# Reshaping a minibinder against a BTB domain-containing protein

The target was a BTB domain-containing protein from the mite family Pyroglyphidae: MQANNDQQQQQQLQKNRMMISNSNNNKRKKIDFCQMEIFKKFQNPYYCVISNDEYDFICHRIFIMAMSDYFRSLFDQTEDYYDYCRKKIPRIYLKQFDNHTLESFIKFAYTLRLEHDDDDSLETLEIMKKLLEFSNYINCVEMMEYLQMKMMNFHLKNEK

We began with this 64-residue minibinder: MSEEFKDEESQYLIFILAKLLEKSGLDPEKSSVEEIIDFIMKQAPVSRDEAKEILEIIKEQRRQ

Predicted complex (target, then binder):
């Protein structure tokens, strides 16, 4: 009875079930960028959530979509929703990326800047490498170019 | 205010809307004006008149 198409459909259904099971979203910690003083003045009522296992990051959808073809495509496809301000808003779950990576990208989408511009430590270089990997994964050309320039300047500054 | 799109937040929003138009395959020179205005109004809480003004700003920026 079962065709080979069932293997791919079962994989897709299992992904959908994992996304739907986010009904426990009230257990994760929240960082709501839309309520931060510097960002709420955009007064944009279209929201999204980007999550990993620890945090739900609530932000204005338009900035995320503009910076990443990956996220823009996923918002059209997601069946994973989050209850926010009496609305169901789309949620994208990214288990493999840590809090700092997701938060830094969201801040970049709002400002075109990253923190730690004046920090020359090796820890900062490692953070930039993780962000570069993420920017490539989400196809964010703006952040990738920004990071490549910062990393080149870091190396020039720290080489004799 | 319709002529007050010079502040930093408004300029950034216009930049973001222009990027989204490009990603959505809507061409300010070829697509219908009504379709582009409807798209802008779906992304931002602006009036139809404000969306028309934003579109004209985007067109001006592309010519440079």
């Amino acid at each position: 009875m079962q065709a080979n198409n069932d293997q791919q459909q079962q994989q897709q259904l299992q992904k959908n079930r994992m996304m739907i099971s986010n009904s426990n979203n009230n257990k994760r910690k929240k960082i709501d960028f839309c309520q931060m003083e510097i960002f709420k003045k955009f007064q944009n009522p279209y929201y999204c959530v980007i999550s990993n296992d620890e945090y739900d990051f609530i932000c204005h959808r338009i900035f995320i979509m503009a910076m990443s073809d990956y996220f823009r495509s996923l918002f059209d496809q997601t069946e994973d929703y989050y209850d926010y301000c009496r609305k169901k808003i789309p949620r994208i779950y990214l288990k493999q990326f840590d809090n700092h990576t997701l938060e830094s990208f969201i801040k970049f989408a709002y400002t075109l800047r990253l923190e730690h511009d004046d920090d020359d430590s090796l820890e900062t270089l490692e953070i930039m490498k993780k962000l570069l990997e993420f920017s490539n994964y989400i196809n964010c050309v703006e952040m990738m170019e920004y990071l490549q320039m910062k990393m080149m300047n870091f190396h020039l500054k720290n080489e004799k | 205010m319709s002529e007050e799109f010079k502040d930093e937040e408004s300029q950034y929003l216009i930049f973001i809307l222009a990027k989204l138009l490009e990603k959505s395959g809507l061409d300010p020179e070829k697509s219908s004006v009504e379709e582009i205005i409807d798209f802008i109004m779906k992304q931002a809480p602006v009036s139809r008149d404000e969306a028309k003004e934003i579109l004209e700003i985007i067109k001006e920026q592309r010519r440079q």

The site was largely helical. Target residues Phe42, Ile62, Phe63, Met65, Ala66 and Leu112 offered a nonpolar surface, bordered by the charges of Lys41, Asp69, Arg72 and Glu142 and by a loop carrying Asn44 and Tyr46. The binder laid its first helix across this surface, while the end of its second reached the loop. Nobody measured binding here; every structure and outcome came from a computer prediction. Each step started from the best design so far, the parent.

## 1. Tyr12 to His, Gln43 to Tyr

On the binder's first helix, Tyr12 sat among target Phe42, Phe63, Tyr110 and Leu112 and hydrogen-bonded to the backbone of Ala109. On the second, Gln43 made a backbone hydrogen bond with target Asn44. Predicted binding was greatly reduced, and the variant could not be placed reliably. Histidine may have been too short and polar for the pocket, though the two changes were not separated.

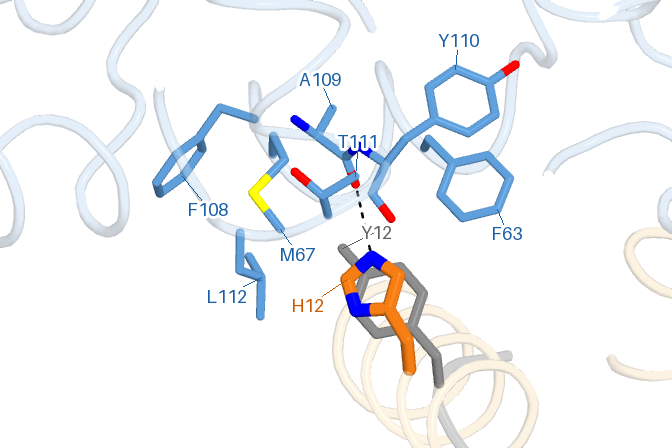
Tyr12 to His near target Phe63, Ala109 and Tyr110, with the old side chain gray, the new one orange and target residues blue. Only one of the repeated predictions is pictured each time, with dashes for its possible hydrogen bonds; some don't hold up in repeat predictions, and the text doesn't count them.

## 2. Lys19 to Tyr, Lys23 to Ala, Gln43 to Glu

These first-helix lysines formed salt bridges, Lys19 with target Glu142 and Lys23 with Asp69, while Gln43 met the target loop. Computed binding fell sharply, leaving no dependable picture of the complex. Removing both positive charges from an acidic edge was the likely cost.

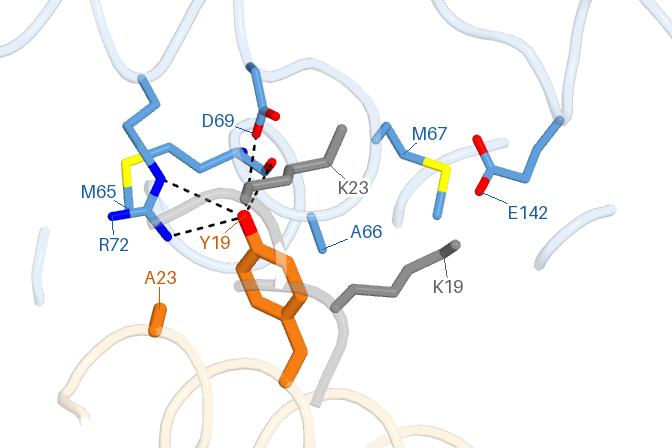
Lys19 to Tyr and Lys23 to Ala, beside target Asp69 and Glu142.

## 3. Ser24 to Glu, Gln43 to Trp

Ser24, on the first helix, had no lasting partner, and Gln43 offered only its backbone bond to target Asn44. Predicted binding improved, and both changes entered the parent.

Glu24 formed a salt bridge with target Arg72. Trp43 kept the backbone bond and spread its rings against target Tyr46, Arg61, Ile62 and Met65. Nearby, binder Lys42 gained a backbone hydrogen bond to Tyr46, although binder Leu17 left Ile62. Either the charge pair or the added burial could have helped, and perhaps both did.

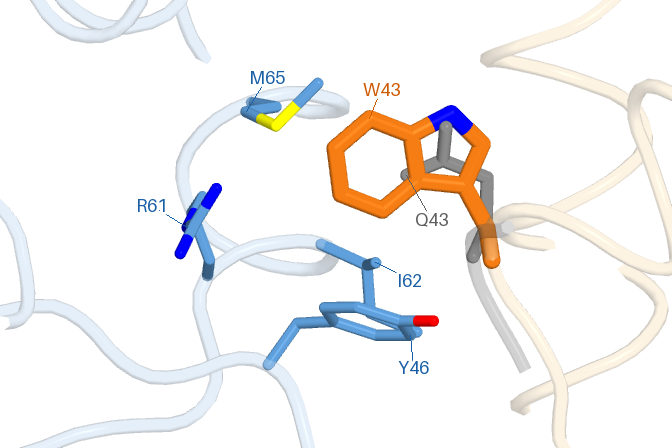
Gln43 to Trp, with target Tyr46, Arg61, Ile62 and Met65.

## 4. Lys19 to Gly, Lys23 to Glu

In the new parent, Lys19 touched target Met67 and paired with Glu142; Lys23 paired with target Asp69 and also contacted Ala66 and Arg72. The modelled interaction became far weaker, with no trustworthy arrangement. Glycine removes a side chain and tends to loosen helices, and glutamate probably set a negative charge against Asp69.

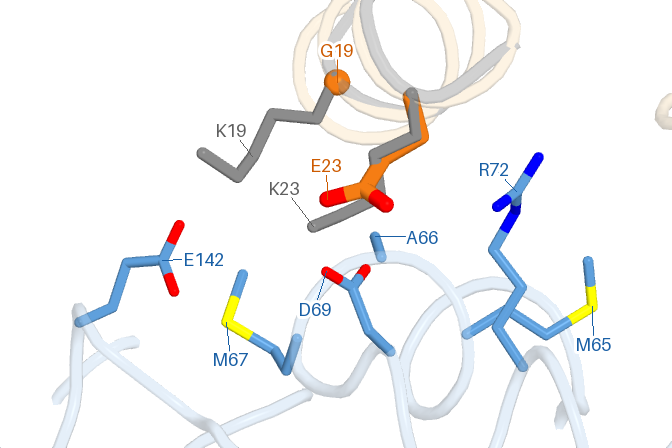
Lys19 to Gly and Lys23 to Glu, overlaid on the parent's pose near target Asp69 and Glu142.

## 5. Leu13 to Ala, Lys19 to Glu, Lys23 to Arg

Leu13 only brushed target Phe42, Ile62 and Phe63, while the lysines held their two salt bridges. Predicted binding was much weaker. Arg23 actually bridged to both target Asp69 and Glu142, but Glu19 brought a like charge close to Glu142, and binder Glu9 lost its hold on target Lys41 and Phe42. Repulsion and a shifted helix plausibly outweighed the arginine's extra contacts.

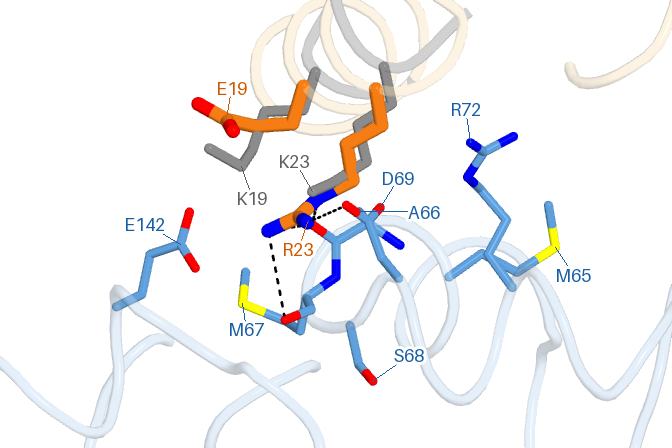
Lys23 to Arg and Lys19 to Glu, near target Asp69, Arg72 and Glu142.

## 6. Tyr12 to Met, Glu24 to Gln

Tyr12 occupied its aromatic pocket, and Glu24 paired with target Arg72. Computed binding went down. Met12 still touched target Phe42, Phe63 and Tyr110, but lost Leu112 and the bond to Ala109, while Gln24 merely grazed Arg72. Nonpolar contact and a neutral amide apparently could not replace the original pair.

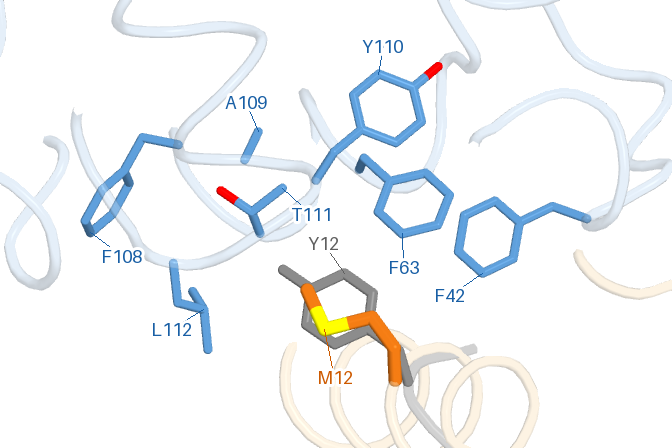
Tyr12 to Met, among target Phe42, Phe63, Ala109 and Tyr110.

## 7. Glu9 to Arg, Lys19 to Glu

Glu9, early in the first helix, lay against target Phe42 and paired with Lys41; Lys19 paired with target Glu142. The result was a large drop in predicted binding, and the binder's position became uncertain. Each reversal probably turned an attraction into a repulsion.

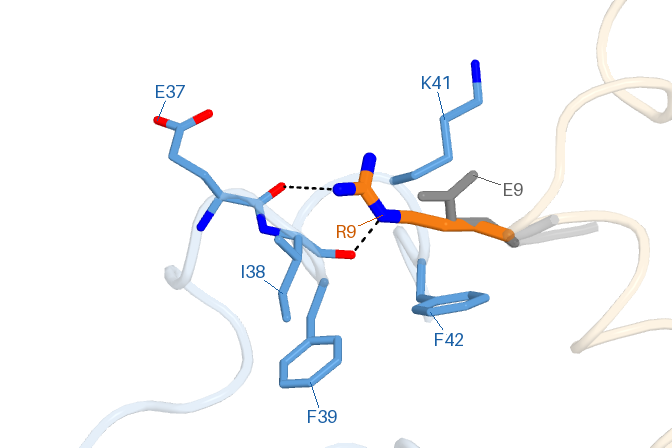
Glu9 to Arg, beside target Lys41 and Phe42.

## 8. Leu20 to Lys, Glu24 to Asp

Leu20 rested on target Ile62, Met65 and Ala66, one helical turn from the bridge between Glu24 and target Arg72. Predicted binding was severely reduced, and no convincing complex emerged. Burying lysine's charge on that nonpolar patch would be costly, and the shorter aspartate may have reached Arg72 less easily.

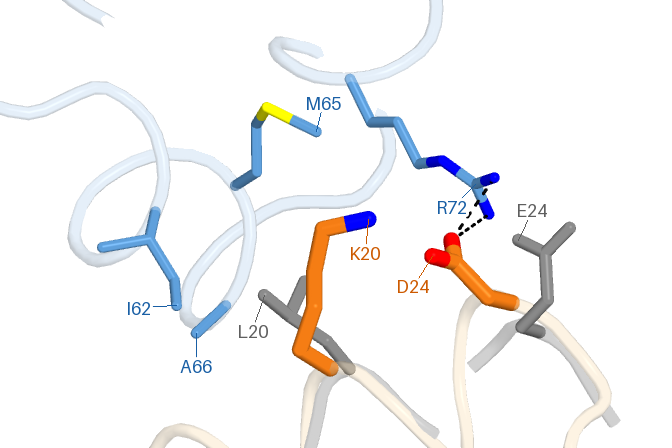
Leu20 to Lys and Glu24 to Asp, with target Ile62, Met65, Ala66 and Arg72.

## 9. Leu13 to Gly, Glu24 to Leu, Ala44 to Val

Leu13 skimmed the nonpolar surface, Glu24 held target Arg72, and Ala44, in a binder loop, just reached target Asn44. The modelled interaction got much weaker. Val44 picked up target Phe42, but Leu24 could form no salt bridge, and binder Glu9 lost its own with target Lys41. Glycine may also have unsettled the main binding helix.

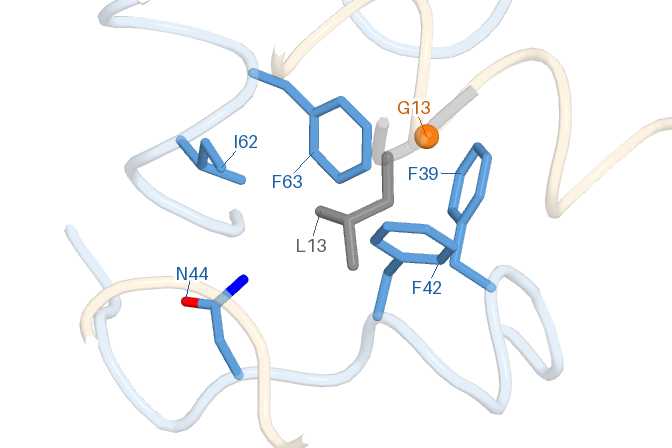
Leu13 to Gly, near target Phe39, Phe42, Ile62 and Phe63.

## 10. Tyr12 to Arg, Ile16 to Val, Ala44 to Arg

One turn beyond the Tyr12 pocket, Ile16 covered target Ile62, Phe63 and Ala66; Ala44 lay at the fringe, by target Asn44. Predicted binding was weaker. Arg12 hydrogen-bonded to the backbones of target Ala109 and Tyr110, Val16 no longer reached Ala66, and Arg44 made only glancing contact. The Glu9 salt bridge also disappeared. A charge in the pocket and thinner packing beside it were plausible causes.

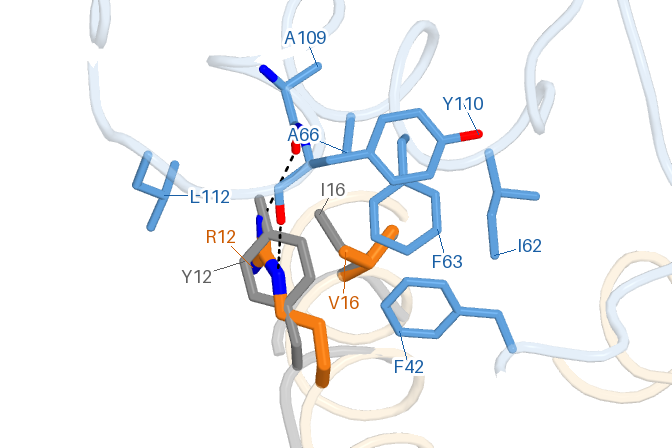
Tyr12 to Arg and Ile16 to Val, with target Phe63, Ala66, Ala109 and Tyr110.

## 11. Ile16 to Tyr, Lys19 to His

Ile16 sat at the centre of the nonpolar surface, with Lys19 reaching to target Met67 and Glu142. Computed binding dropped steeply, without a reliable structure to inspect. Tyrosine may have crowded the target helix, and histidine, mostly uncharged, would be a poor partner for Glu142.

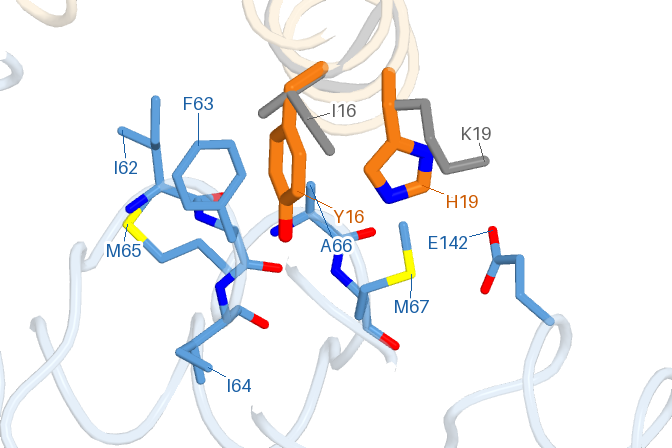
Ile16 to Tyr and Lys19 to His, overlaid on the parent's pose near target Ile62, Phe63 and Glu142.

## 12. Leu13 to Asn, Leu20 to Gln

Both leucines faced target Ile62 and its neighbours, Leu13 loosely and Leu20 closely. Predicted binding came out far weaker, and the binder found no definite placement. The likely trouble was that amides need hydrogen-bond partners, which this greasy surface scarcely offered.

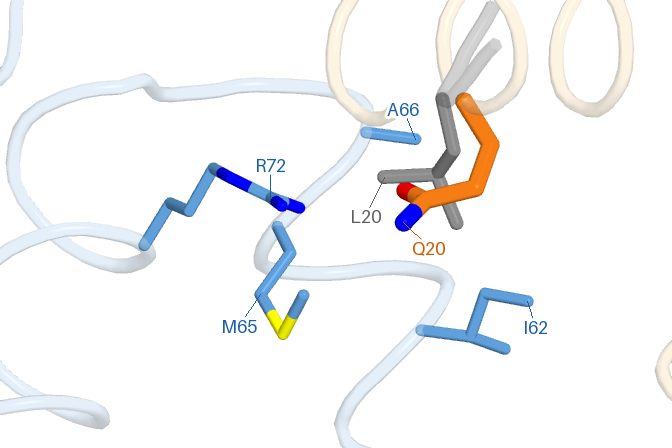
Leu20 to Gln, facing target Ile62, Met65 and Ala66.

## 13. Phe15 to His, Leu20 to Trp, Pro45 to His

Phe15 leaned on target Leu112, Leu20 on the patch around target Met65, and the binder's loop residue Pro45 on the target's own Pro45. The modelled interaction weakened greatly, and the new contacts could not be trusted. Two nonpolar contacts had been made more polar and a third much bulkier; any of them might have been responsible.

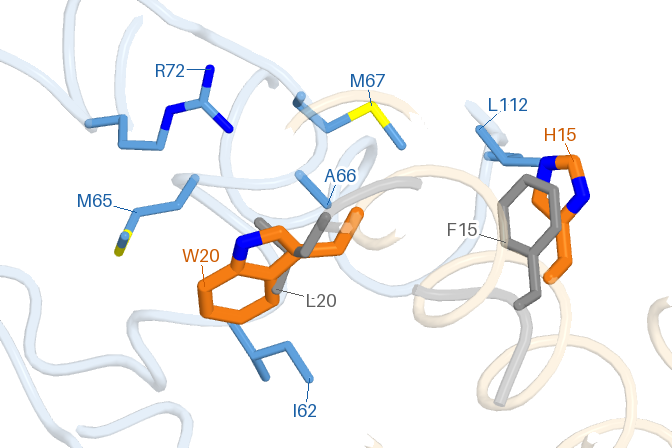
Leu20 to Trp and Phe15 to His, near target Ile62, Met65 and Leu112.

## 14. Glu9 to Lys, Phe15 to Met, Lys19 to Arg

The old residues engaged target Lys41, Leu112 and Glu142, respectively. Computed binding went down a long way. Lys9 gained a hydrogen bond to the backbone of target Ile38 but gave up the salt bridge, and Met15 hardly reached Leu112. Arg19 kept the bridge to Glu142 while trading target Met67 for Ala66. Preserving that charge apparently could not offset the other losses.

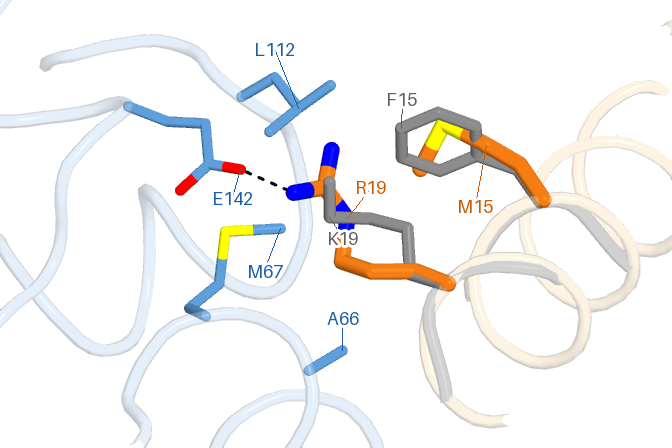
Lys19 to Arg and Phe15 to Met, with target Ala66, Met67, Leu112 and Glu142.

## 15. Glu24 to Ser, Lys42 to Glu

Glu24 paired with target Arg72, and Lys42, on the second helix, had its backbone bond to target Tyr46. Predicted binding was much reduced. Both contacts faded to a light touch, and distant binder Glu9 came away from target Lys41 and Phe42. A backbone bond needs no particular side chain, so these losses suggested that the binder had shifted.

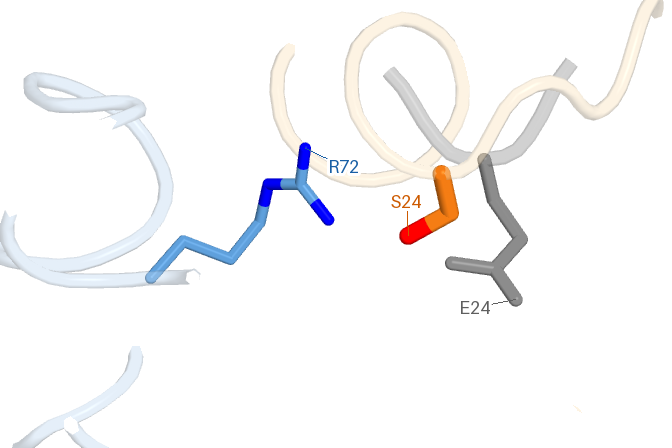
Glu24 to Ser, opposite target Arg72.

## 16. Glu4 to Lys, Glu9 to Tyr, Glu34 to Asp

Glu4, in the opening loop, and Glu34, on the second helix, had no steady partners on the target. Glu9 touched target Phe42 and bridged to Lys41. The modelled interaction got stronger, and all three changes were carried forward.

Tyr9 lost the salt bridge, but stayed against Lys41 and Phe42 and hydrogen-bonded to the backbone of target Ile38. Its ring probably suited the phenylalanine and the lysine's hydrocarbon stem. Lys4 and Asp34 still made no steady contact, so tyrosine was the likeliest contributor, although it was never tested alone.

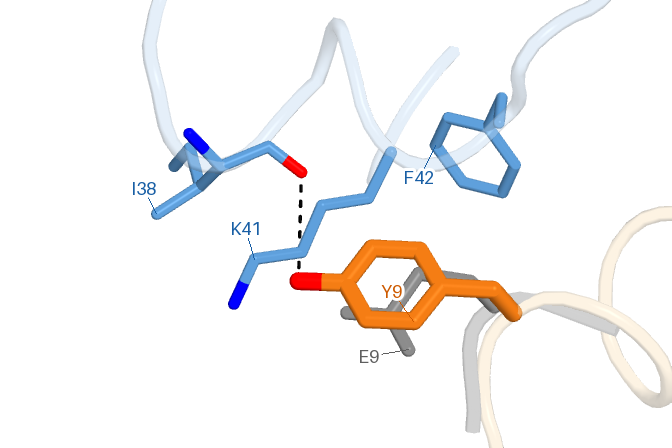
Glu9 to Tyr, with target Ile38, Lys41 and Phe42.

## 17. Tyr9 to Arg, Lys19 to Asn, Pro45 to Phe

Tyr9 held its new contacts, Lys19 bridged to target Glu142, and Pro45 met the target proline. Computed binding declined. Arg9 lost the bond to target Ile38 and put a positive charge near Lys41, Asn19 made only a hydrogen bond to Glu142, and Phe45 kept the proline contact. Binder Tyr12 and Leu13 also lost some packing. Poorer charge matching probably played a part.

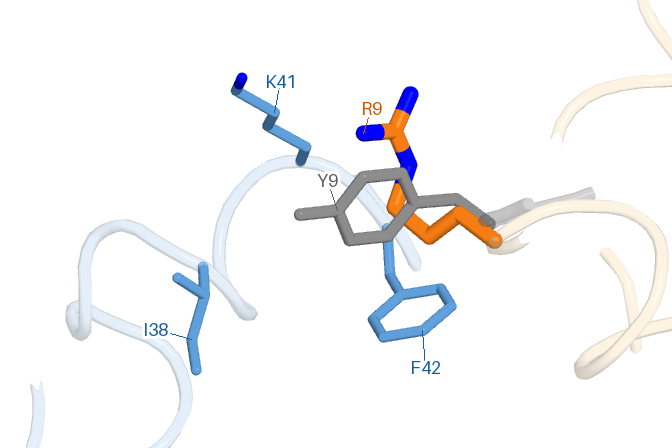
Tyr9 to Arg, beside target Ile38, Lys41 and Phe42.

## 18. Tyr12 to Asp, Lys19 to Ala, Ala44 to Ser

Tyr12 still filled its pocket, Lys19 held target Glu142, and Ala44 brushed target Asn44 and Tyr46. Predicted binding was far weaker, with no credible bound arrangement. A short acid would fill an aromatic pocket poorly, and alanine could not supply the salt bridge.

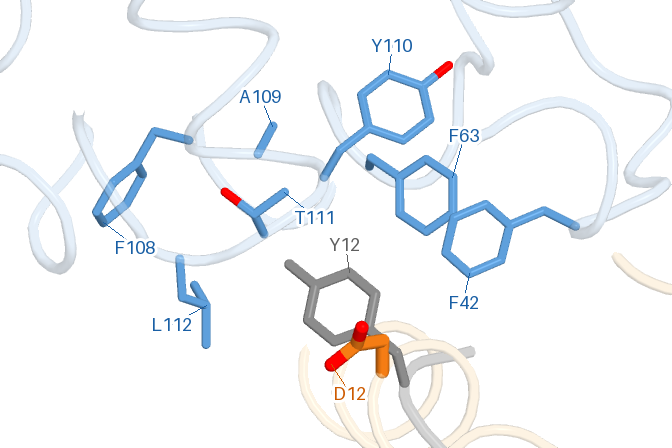
Tyr12 to Asp, overlaid on the parent's pose among target Phe42, Phe63 and Tyr110.

## 19. Tyr9 to Glu, Leu20 to Trp

Tyr9 contacted target Ile38, Lys41 and Phe42, and Leu20 covered target Ile62, Met65 and Ala66. Computed binding fell heavily. Glu9 lost the Ile38 bond without recovering its old salt bridge. Trp20 kept the leucine's partners and added target Arg72, but binder Ile16 and Lys23 stopped packing against Ala66, and Tyr12 switched its hydrogen bond from target Ala109 to Tyr110. The large ring may have nudged the helix, though the change at position 9 could share the blame.

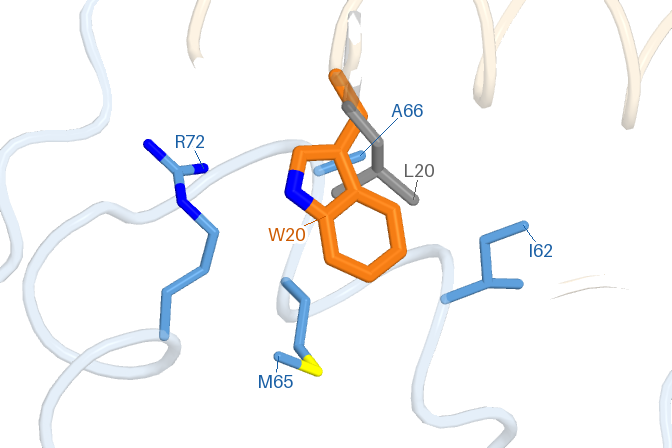
Leu20 to Trp, with target Ile62, Met65, Ala66 and Arg72.

## What the target wanted

The best design came from step 16 and carried Glu4 to Lys, Glu9 to Tyr, Ser24 to Glu, Glu34 to Asp and Gln43 to Trp. Its predicted binding was stronger than at the start, and its interface was modelled with confidence.

Its sequence was: MSEKFKDEYSQYLIFILAKLLEKEGLDPEKSSVDEIIDFIMKWAPVSRDEAKEILEIIKEQRRQ

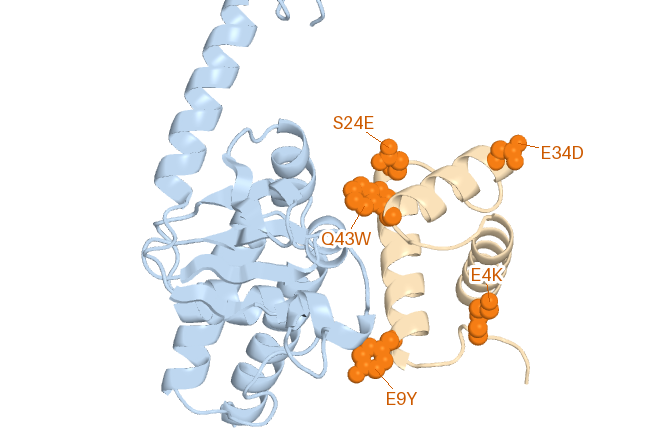
The final complex, with the target pale blue, the binder pale orange and side chains that differ from the start as orange spheres.

Because changes always came in groups, the lessons for single positions remained inferences. The predictions favored a binder helix with a closely fitted nonpolar face: Leu13, Phe15, Ile16 and Leu20, alongside Tyr9 and Tyr12, each combining ring packing with a hydrogen bond to the target backbone. Further along, they favored matched charges, with binder Lys19, Lys23 and Glu24 facing target Glu142, Asp69 and Arg72. On the second helix, they favored a broad aromatic, Trp43, against target Tyr46, Arg61, Ile62 and Met65.

They went against designs that put polar or charged groups on the nonpolar face, large rings at 16 or 20, or glycine in the first helix, and against those that removed or reversed the three matched charges. Extra contacts at one residue were no guarantee of better predicted binding when established contacts slipped elsewhere.